# Side-chain replacements in a nanobody directed at an ABM domain protein

The target was an ABM domain-containing protein from Alphaproteobacteria, possibly one domain of a longer chain. Its site comprised a helical surface and the adjoining strands and loops.

Target sequence: MAIMMISDVAGQSVEGYERVLETVQPHYADAQGFLMHSAHATEGGWRIVEVWESREDAGRFFAQHVAPNLPKGIQPKARFESLHTLVRR

Starting nanobody (VHH) sequence: QVQLVESGGGLVQAGGSLRLSCAASGYITSILLEGWYRQAPGKERELVAGIIVRRGSTYYADSVKGRFTISRDNAKNTVYLQMNSLKPEDTAVYYCAALILNTYQWSYWGQGTQVTVSS

Structure prediction before any mutation:
């Protein structure tokens, strides 16, 4: 079953999000298990919502591409939810 | 909480070998994957090797594939990086990391251990 990852990045700005996305986005096309990335502003920062085929696939991508590029002191908070249904174009 | 203690760094001649260790303690049942990163002076930090704890599958940066091997002793909660055929460009501080990706904290990092490869 696909999983949804919800990640809250406290203190992130639109400019900060876009800089990270610029670095990471080219790698999504070849990322095993990647299905969707979305993001929006919150009162406290930014929220990332992604869909992956597994938690391990998401974790591998984060280790390879996200963790090296996060500023020190930034601690995203993530949770995973199993998706009962995923319908896509 | 998770604490990571690294060891095994040092000075070695090109062509030599070193084995790094990273012992994990504390709240270790929530670790999704562990990895080794390195950062040379003036360069960006990069992932060197990683292992998915539950499945044991591994992955490597292209620059170290075939020379470095990551492994895990589940009984000791210790991750190893065997570094063979070392080159001067492998010189860096090596960091162990454990990724949890949960609502409290997504990662923990060791203090780093210096690896210096002389020509």
């Amino acid at each position: 079953m696909a999983i949804m990852m919800i990640s809250d990045v406290a203190g992130q700005s639109v400019e900060g999000y876009e800089r990270v996305l610029e670095t990471v986005q080219p790698h999504y096309a070849d990322a095993q298990g990647f299905l969707m990335h979305s993001a929006h502003a919150t009162e406290g920062g930014w929220r990332i919502v992604e869909v992956w085929e597994s938690r391990e696939d998401a974790g591998r991508f984060f280790a390879q591409h996200v963790a090296p590029n996060l500023p020190k002191g930034i601690q995203p908070k993530a949770r995973f939810e199993s998706l009962h249904t995923l319908v896509r174009r | 909480q998770v604490q990571l203690v690294e060891s095994g760094g040092g000075l070695v001649q090109a062509g030599g070998s070193l084995r790094l260790s990273c012992a994990a303690s504390g709240y270790i049942t929530s670790i999704l994957l562990e990895g080794w990163y390195r950062q040379a002076p003036g360069k960006e930090r990069e992932l060197v090797a990683g292992i998915i704890v539950r499945r044991g599958s591994t992955y490597y940066a292209d620059s170290v594939k075939g020379r470095f091997t990551i492994s895990r002793d589940n009984a000791k909660n210790t991750v190893y990086l065997q570094m063979n055929s070392l080159k001067p460009e492998d010189t860096a501080v090596y960091y162990c990391a454990a990724l949890i990706l949960n609502t409290y904290q997504w990662s923990y990092w060791g203090q780093g251990t210096q690896v210096t490869v002389s020509s």

All structures and binding outcomes were computed, and none was measured in the laboratory. Numbering is sequential along each chain and follows no antibody scheme.

Initially, the binder's CDR1, CDR2 and framework residues Tyr37 and Leu47 covered the target's helical surface between Arg55 and Pro68. In CDR3, Leu99 and Leu101 met target Phe62, Asn102 and Thr103 formed backbone hydrogen bonds with target Ala78, and Trp106 lay against target Leu70, Gln75 and Pro76. Each candidate was made from, and compared with, the best design so far, termed the parent.

## 1. Leu33Val and Thr103Gly

According to the model, Leu33Val with Thr103Gly probably left recognition of the target intact, and the parent was retained. In CDR1, the shorter valine kept target Gly59 but no longer reached Ala63. Binder positions 102 and 103 lost their backbone bonds to target Ala78, perhaps offset by a new salt bridge from binder Arg55 to target Asp57.

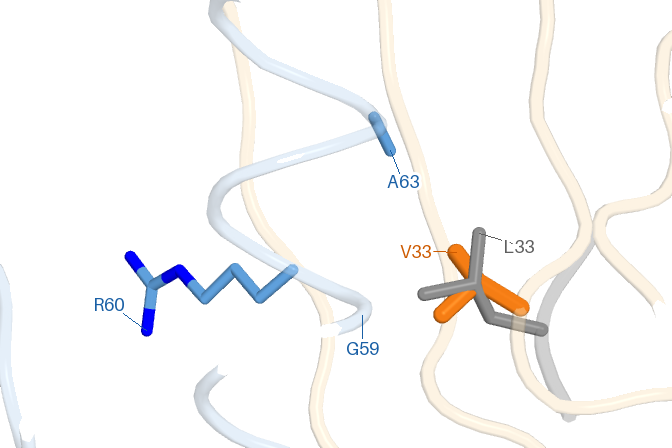
Leu33Val is shown with the old side chain in gray, the new one in orange, and target Gly59, Arg60 and Ala63 in blue. The close-ups each come from a single predicted structure, whose polar contacts are dashed; the discussion ignores those that don't recur across predictions.

## 2. Thr103Gly and Trp106Phe

For predicted binding, Thr103Gly with Trp106Phe was neutral, and neither was kept. Glycine again lost the backbone bond to target Ala78. Phenylalanine exchanged target Leu70 and Gln75 for Met5, Phe62 and Ala78 and added a backbone bond to Pro76, which may have compensated.

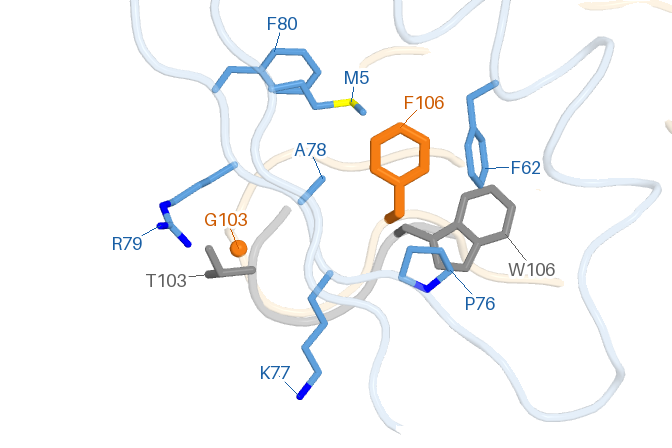
Trp106Phe and Thr103Gly are shown with target Met5, Phe62 and Pro76 through Phe80.

## 3. Tyr59Trp and Thr103Val

Against the parent, Tyr59Trp with Thr103Val was computed to be equivalent and was not adopted. In CDR2, tryptophan covered target Arg60 and Gln64 as tyrosine had. Valine preserved the bond to target Ala78, as might be expected of an interaction made through the backbone.

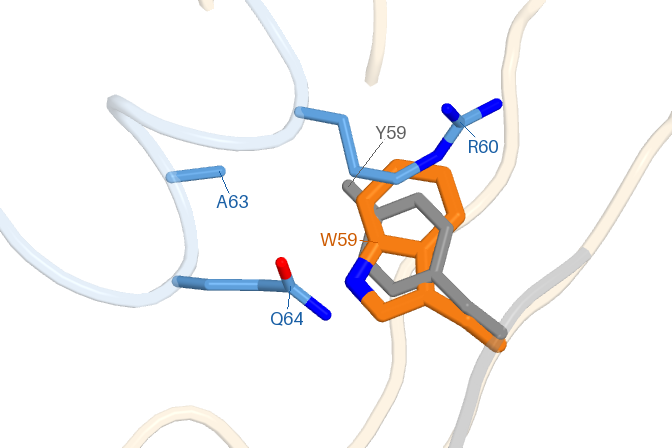
Tyr59Trp is shown beside target Arg60, Ala63 and Gln64.

## 4. Ser57Asp and Leu101Ala

The model suggested that Ser57Asp with Leu101Ala probably left recognition unchanged, so the parent stood. In CDR2, aspartate lost serine's marginal contact with target Arg60. Alanine kept target Phe80 but not Phe62, and CDR3 lost backbone bonds to target Arg55 and Ala78. New packing, including binder Trp106 against target Phe80, possibly balanced these losses.

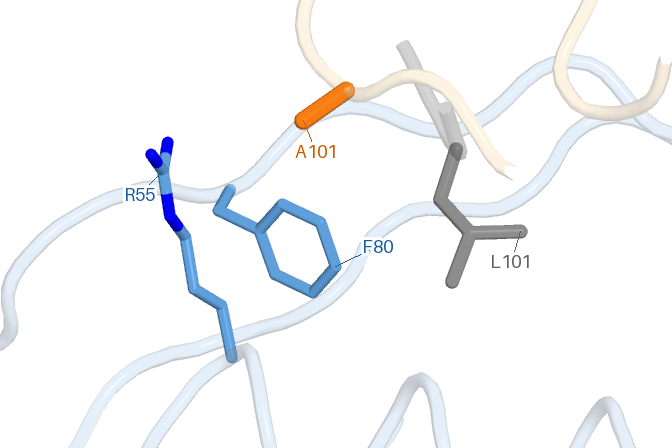
Leu101Ala is shown with target Arg55 and Phe80, the old binder superimposed on the new pose.

## 5. Ser57Asp and Leu99Pro

For modelled binding, Ser57Asp with Leu99Pro was beneficial, and this candidate became the parent. Aspartate, like serine, only grazed target Arg60, and proline retained leucine's contacts with target Phe62 and Ala63. The gain appeared at binder Ile100, which now rested against target Phe62, Ala78 and Phe80, although binder Arg54 lost its salt bridge to target Glu56.

Proline restricts the backbone and may have settled CDR3 against this hydrophobic patch, but neither replacement was tested alone. In the new parent, binder Asn102 hydrogen-bonded to target Arg55, and binder Tyr104 to target Asp8.

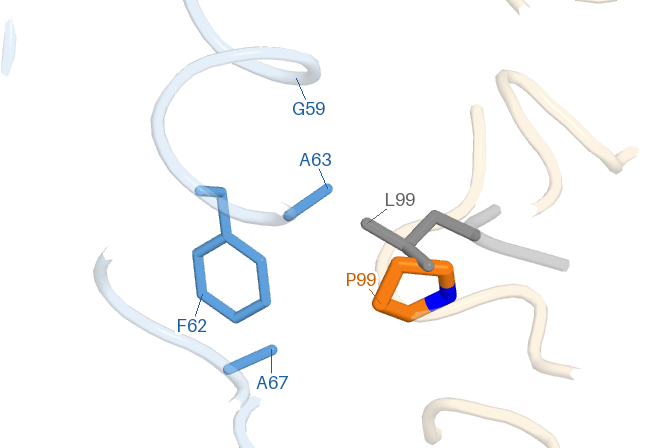
Leu99Pro is shown among target Gly59, Phe62, Ala63 and Ala67.

## 6. Tyr104Phe and Trp106Phe

Relative to the new parent, Tyr104Phe with Trp106Phe was predicted to bind far more weakly. Without its hydroxyl, binder residue 104 lost the hydrogen bond to target Asp8 and left Lys77 and Arg79, lying against Ala78 and Phe80. Binder residue 106 moved from target Gln75 and Lys77 to Ala67. Either shift could have contributed.

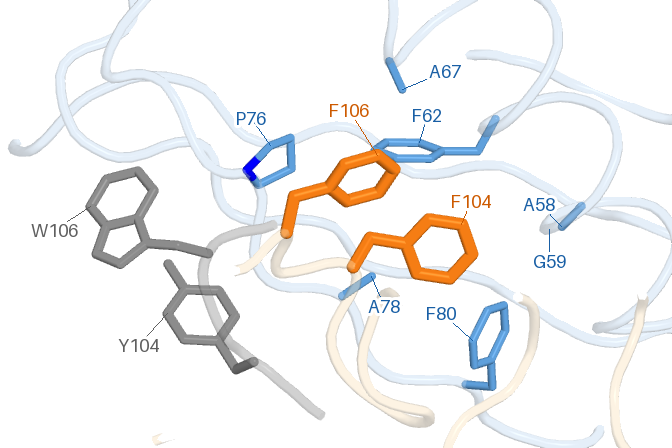
Tyr104Phe and Trp106Phe are shown with target Phe62, Ala67, Ala78 and Phe80, the old binder superimposed on the new pose.

## 7. Asn102Asp and Trp106Leu

In the model, Asn102Asp with Trp106Leu probably impaired recognition severely. Aspartate formed a salt bridge with target Arg55, asparagine's former partner, while leucine kept target Lys77 but lost Gln75. Binder Tyr104 also parted from target Asp8, and binder Ile100 from target Ala78, losses that apparently outweighed the new charge pair.

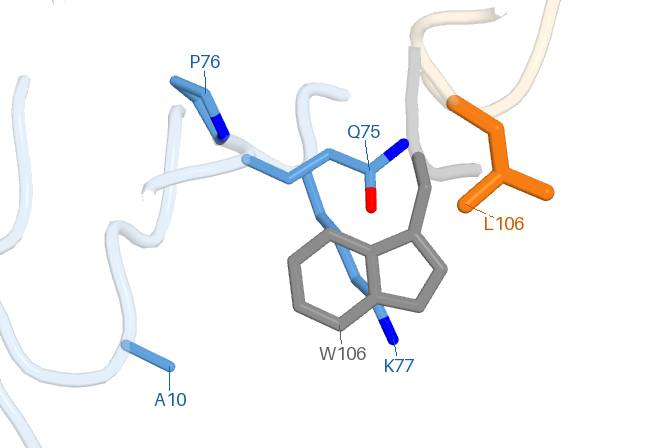
Trp106Leu is shown near target Ala10, Gln75, Pro76 and Lys77.

## 8. Leu101Val and Asn102Glu

For computed binding, Leu101Val with Asn102Glu was strongly detrimental. In the parent, the leucine had skimmed target Phe80 and the asparagine had bonded to target Arg55. The candidate could not be placed reliably on the target, so no new contacts explained the result.

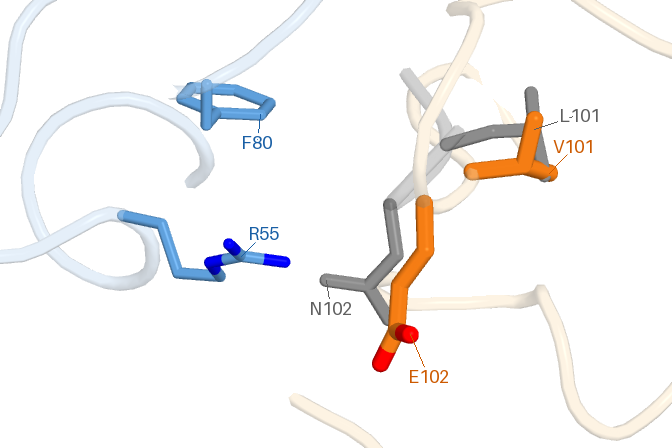
Leu101Val and Asn102Glu are shown with target Arg55 and Phe80.

## 9. Gln105Trp and Ser107Asn

Compared with the parent, Gln105Trp with Ser107Asn gave far weaker predicted binding. Both original CDR3 residues had made only glancing contact along target Gln75 to Ala78. Larger side chains may have disturbed the loop, but the modelled complex was too uncertain to show this.

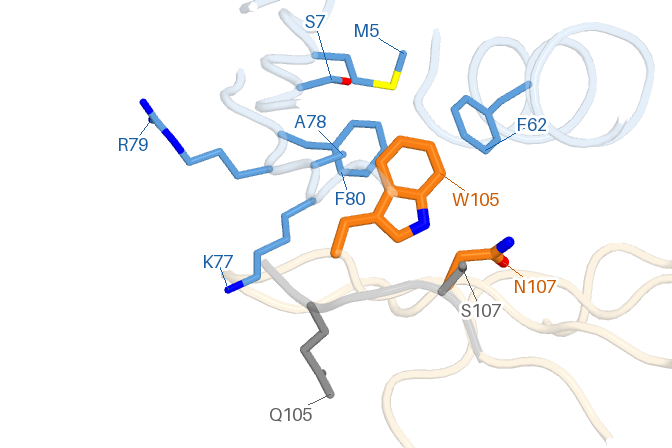
Gln105Trp and Ser107Asn are superimposed on the earlier design's pose, near target Met5, Phe62 and Lys77 through Phe80.

## 10. Arg54Thr and Leu101Arg

By the model's estimate, Arg54Thr with Leu101Arg probably impaired recognition greatly. Binder Arg54, in CDR2, had lacked a stable partner, and binder Leu101 had only brushed target Phe80. No dependable binding arrangement emerged, leaving the cause unresolved.

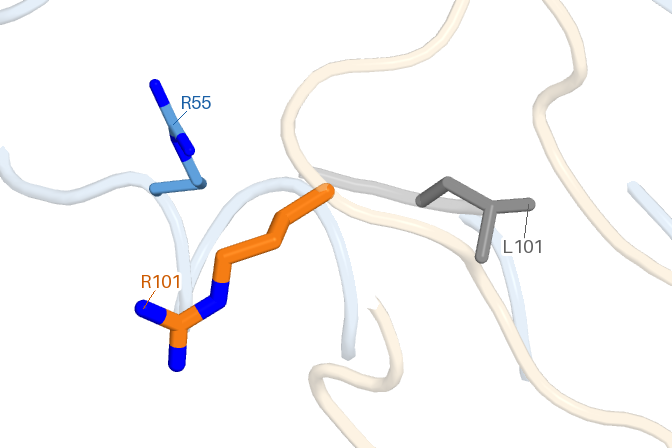
Leu101Arg is shown with target Arg55.

## 11. Ile100Val and Ser107Leu

For predicted binding, Ile100Val with Ser107Leu was highly detrimental. The isoleucine had contacted target Gly59, Phe62, Ala78 and Phe80, whereas the serine sat at the fringe of target Gln75 and Pro76. Valine might fill the hydrophobic patch less completely, but the candidate's placement was uncertain and the two effects were inseparable.

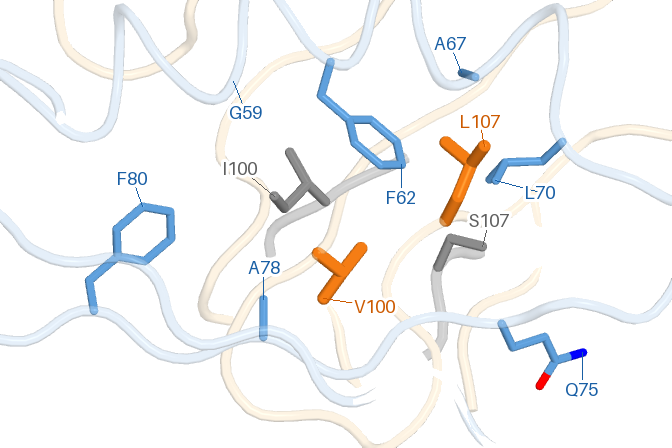
Ile100Val and Ser107Leu are shown with target residues including Phe62, Gln75, Ala78 and Phe80.

## 12. Arg54Asn and Leu101Trp

Set against the parent, Arg54Asn with Leu101Trp was modelled as far weaker. Binder residue 54 still had no lasting partner, and tryptophan only grazed target Ala78 and Phe80, adding little to leucine's contact. Binder Ser107 even gained backbone bonds to target Gln75 and Pro76, so the contacts did not account for the decline.

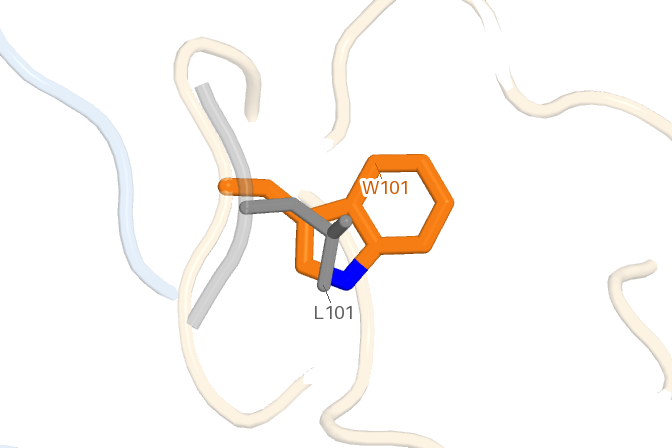
Leu101Trp is shown with no target residue near enough to be drawn.

## 13. Asp57Tyr and Ser107Tyr

The model indicated that Asp57Tyr with Ser107Tyr probably caused a large loss of recognition. Both put bulky rings where small residues had made faint contact, the aspartate with target Arg60 and the serine with target Gln75 and Pro76. Crowding was conceivable, but no trustworthy complex was obtained.

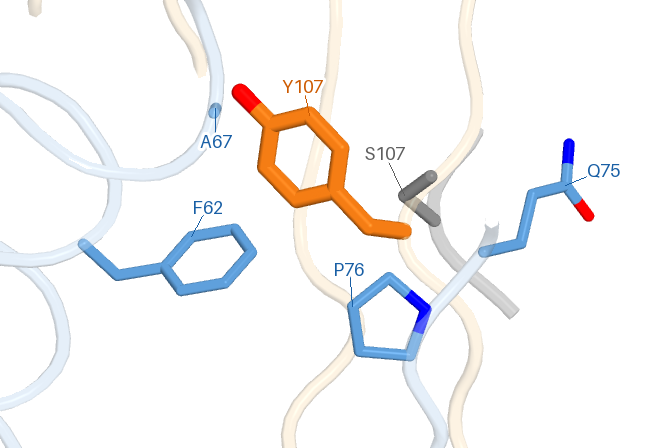
Ser107Tyr is shown with target Phe62, Ala67, Gln75 and Pro76.

## 14. Pro99Glu and Ser107Glu

For modelled binding, Pro99Glu with Ser107Glu was severely detrimental. Binder residue 99 left target Phe62 and Ala63 for Gly59 and a salt bridge with target Arg55. Binder Glu107 came against target Phe62, while binder Ile100 lost both that residue and Ala78. Exchanging nonpolar cover for a carboxylate plausibly suited this patch poorly.

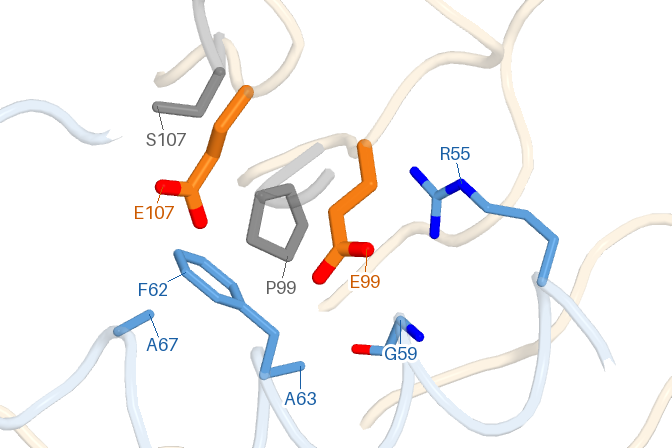
Pro99Glu and Ser107Glu are shown with target Arg55, Gly59, Phe62 and Ala63, the old binder superimposed on the new pose.

## 15. Trp106Phe and Ser107Leu

Versus the parent, Trp106Phe with Ser107Leu was computed to bind much more weakly. Phenylalanine preserved the contacts with target Gln75 and Lys77, and leucine reached target Phe62 and Ala67, which serine had not. However, binder Tyr104 lost target Asp8 and binder Ile100 lost target Ala78, suggesting that the new packing came at the expense of the rest of CDR3.

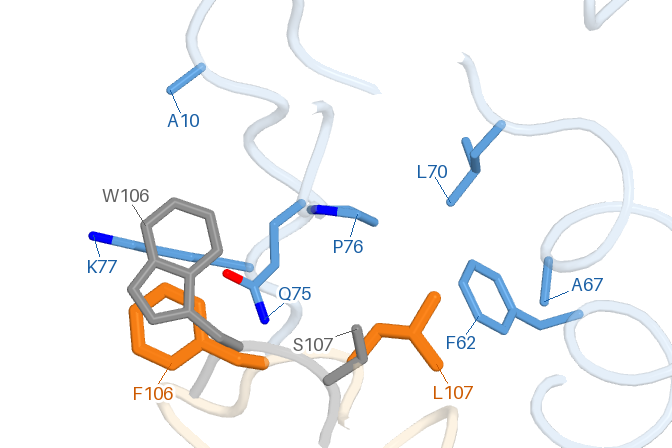
Trp106Phe and Ser107Leu are shown with target residues including Phe62, Ala67, Gln75 and Lys77.

## 16. Leu33Val and Trp106Arg

According to the model, Leu33Val with Trp106Arg probably enhanced recognition, and this candidate became the parent. Valine contacted target Gly59 as well as Ala63. Arginine gave up tryptophan's contact with target Lys77 but stayed against Gln75 and hydrogen-bonded to it. Elsewhere, binder Leu32 met target Glu56, binder Ile52 met target Arg60, and binder Arg55 formed a salt bridge with target Asp57.

The last two contacts had also accompanied Leu33Val in candidate 1, so the smaller residue may let CDR2 approach the helix, while arginine plausibly suited the polar glutamine. Their separate contributions were not established.

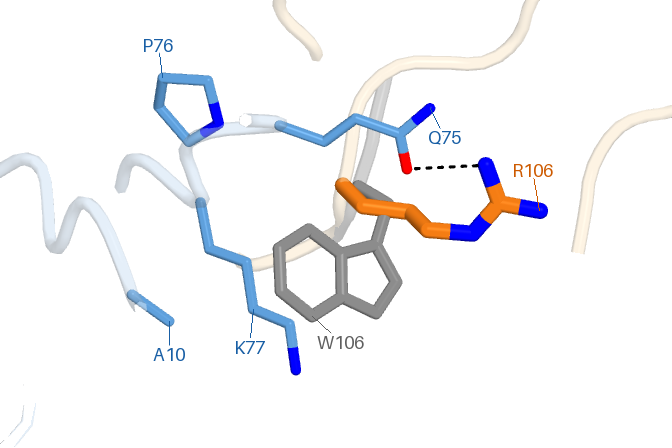
Trp106Arg is shown near target Ala10, Gln75, Pro76 and Lys77.

## 17. Tyr104Phe and Gln105Leu

For predicted binding, Tyr104Phe with Gln105Leu was strongly detrimental. Phenylalanine stayed against target Lys77, Ala78 and Arg79 but lost Asp8. Leucine made closer contact than glutamine had, meeting target Phe80 and bonding to the Ala78 backbone, while framework Tyr37 and Arg45 lost target Ala67. Together with candidate 6, this suggested a role for the tyrosine hydroxyl, although Tyr104Phe was never tested alone.

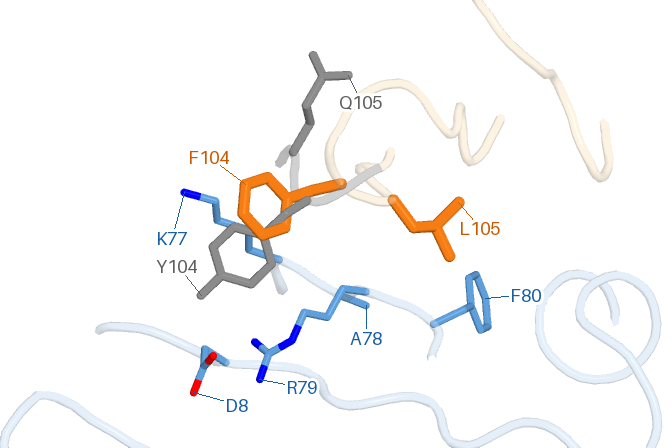
Tyr104Phe and Gln105Leu are shown with target Asp8 and Lys77 through Phe80.

## 18. Asn102Lys and Ser107Asn

Relative to the parent, Asn102Lys with Ser107Asn was predicted to be far weaker. Lysine replaced a hydrogen-bond partner of target Arg55 with a like charge, and asparagine enlarged the residue beside target Gln75 and Pro76. Repulsion or crowding remained conjecture, as the candidate had no well-defined position on the target.

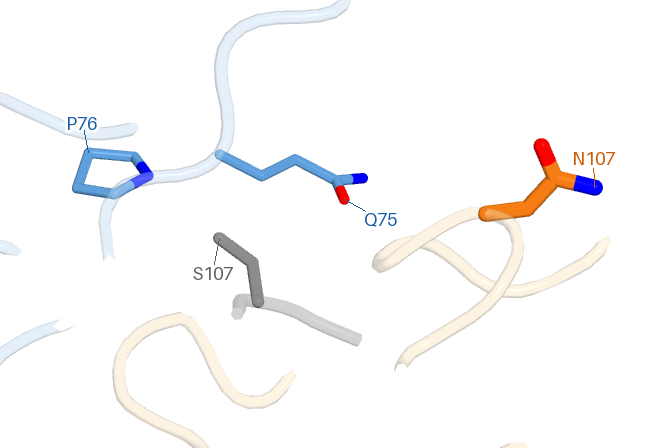
Ser107Asn is superimposed on the earlier design's pose, beside target Gln75 and Pro76.

## The resulting design and the target's preferences

The best design was candidate 16, which carried Leu33Val, Ser57Asp, Leu99Pro and Trp106Arg. Its predicted binding was far better than that of the starting nanobody, and its interface was modelled with confidence.

Final sequence: QVQLVESGGGLVQAGGSLRLSCAASGYITSILVEGWYRQAPGKERELVAGIIVRRGDTYYADSVKGRFTISRDNAKNTVYLQMNSLKPEDTAVYYCAAPILNTYQRSYWGQGTQVTVSS

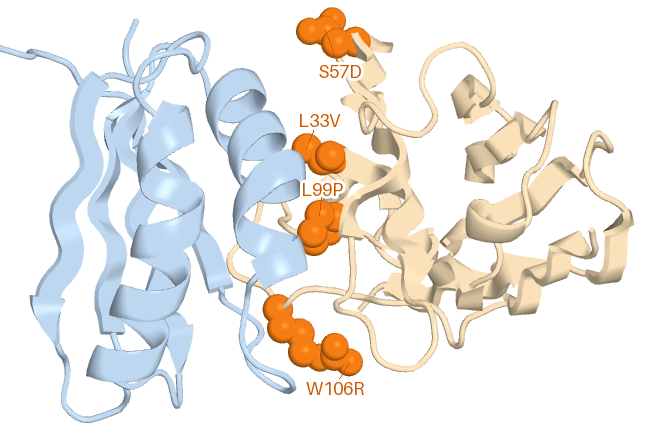
The whole final complex is shown with the target in pale blue, the binder in pale orange, and side chains that differ from the start as orange spheres.

The predictions favored a binder with nonpolar Pro99 and Ile100 over the target patch formed by Phe62, Ala63, Ala78 and Phe80. Around this core they favored hydrogen-bonding side chains: asparagine at 102 for target Arg55, tyrosine at 104 for target Asp8, and arginine at 106 for target Gln75. On the helical surface, the preferred design placed a compact Val33 against target Gly59 and Ala63 and a positive Arg55 opposite target Asp57. Its aromatic Tyr59 covered target Arg60 and Gln64, and its framework Tyr37 and Arg45 bonded to the target backbone.

Once binder Pro99 was present, the predictions disfavored every candidate that enlarged binder Ser107, replaced any of binder residues 99 to 102 or Gln105, or broke the bond from Tyr104 to target Asp8, even when new contacts appeared. Because all replacements were paired, these preferences remain inferences. Overall, the models favored preserving the arrangement of CDR3, including its lightly contacting residues, over adding bulk or salt bridges at its expense.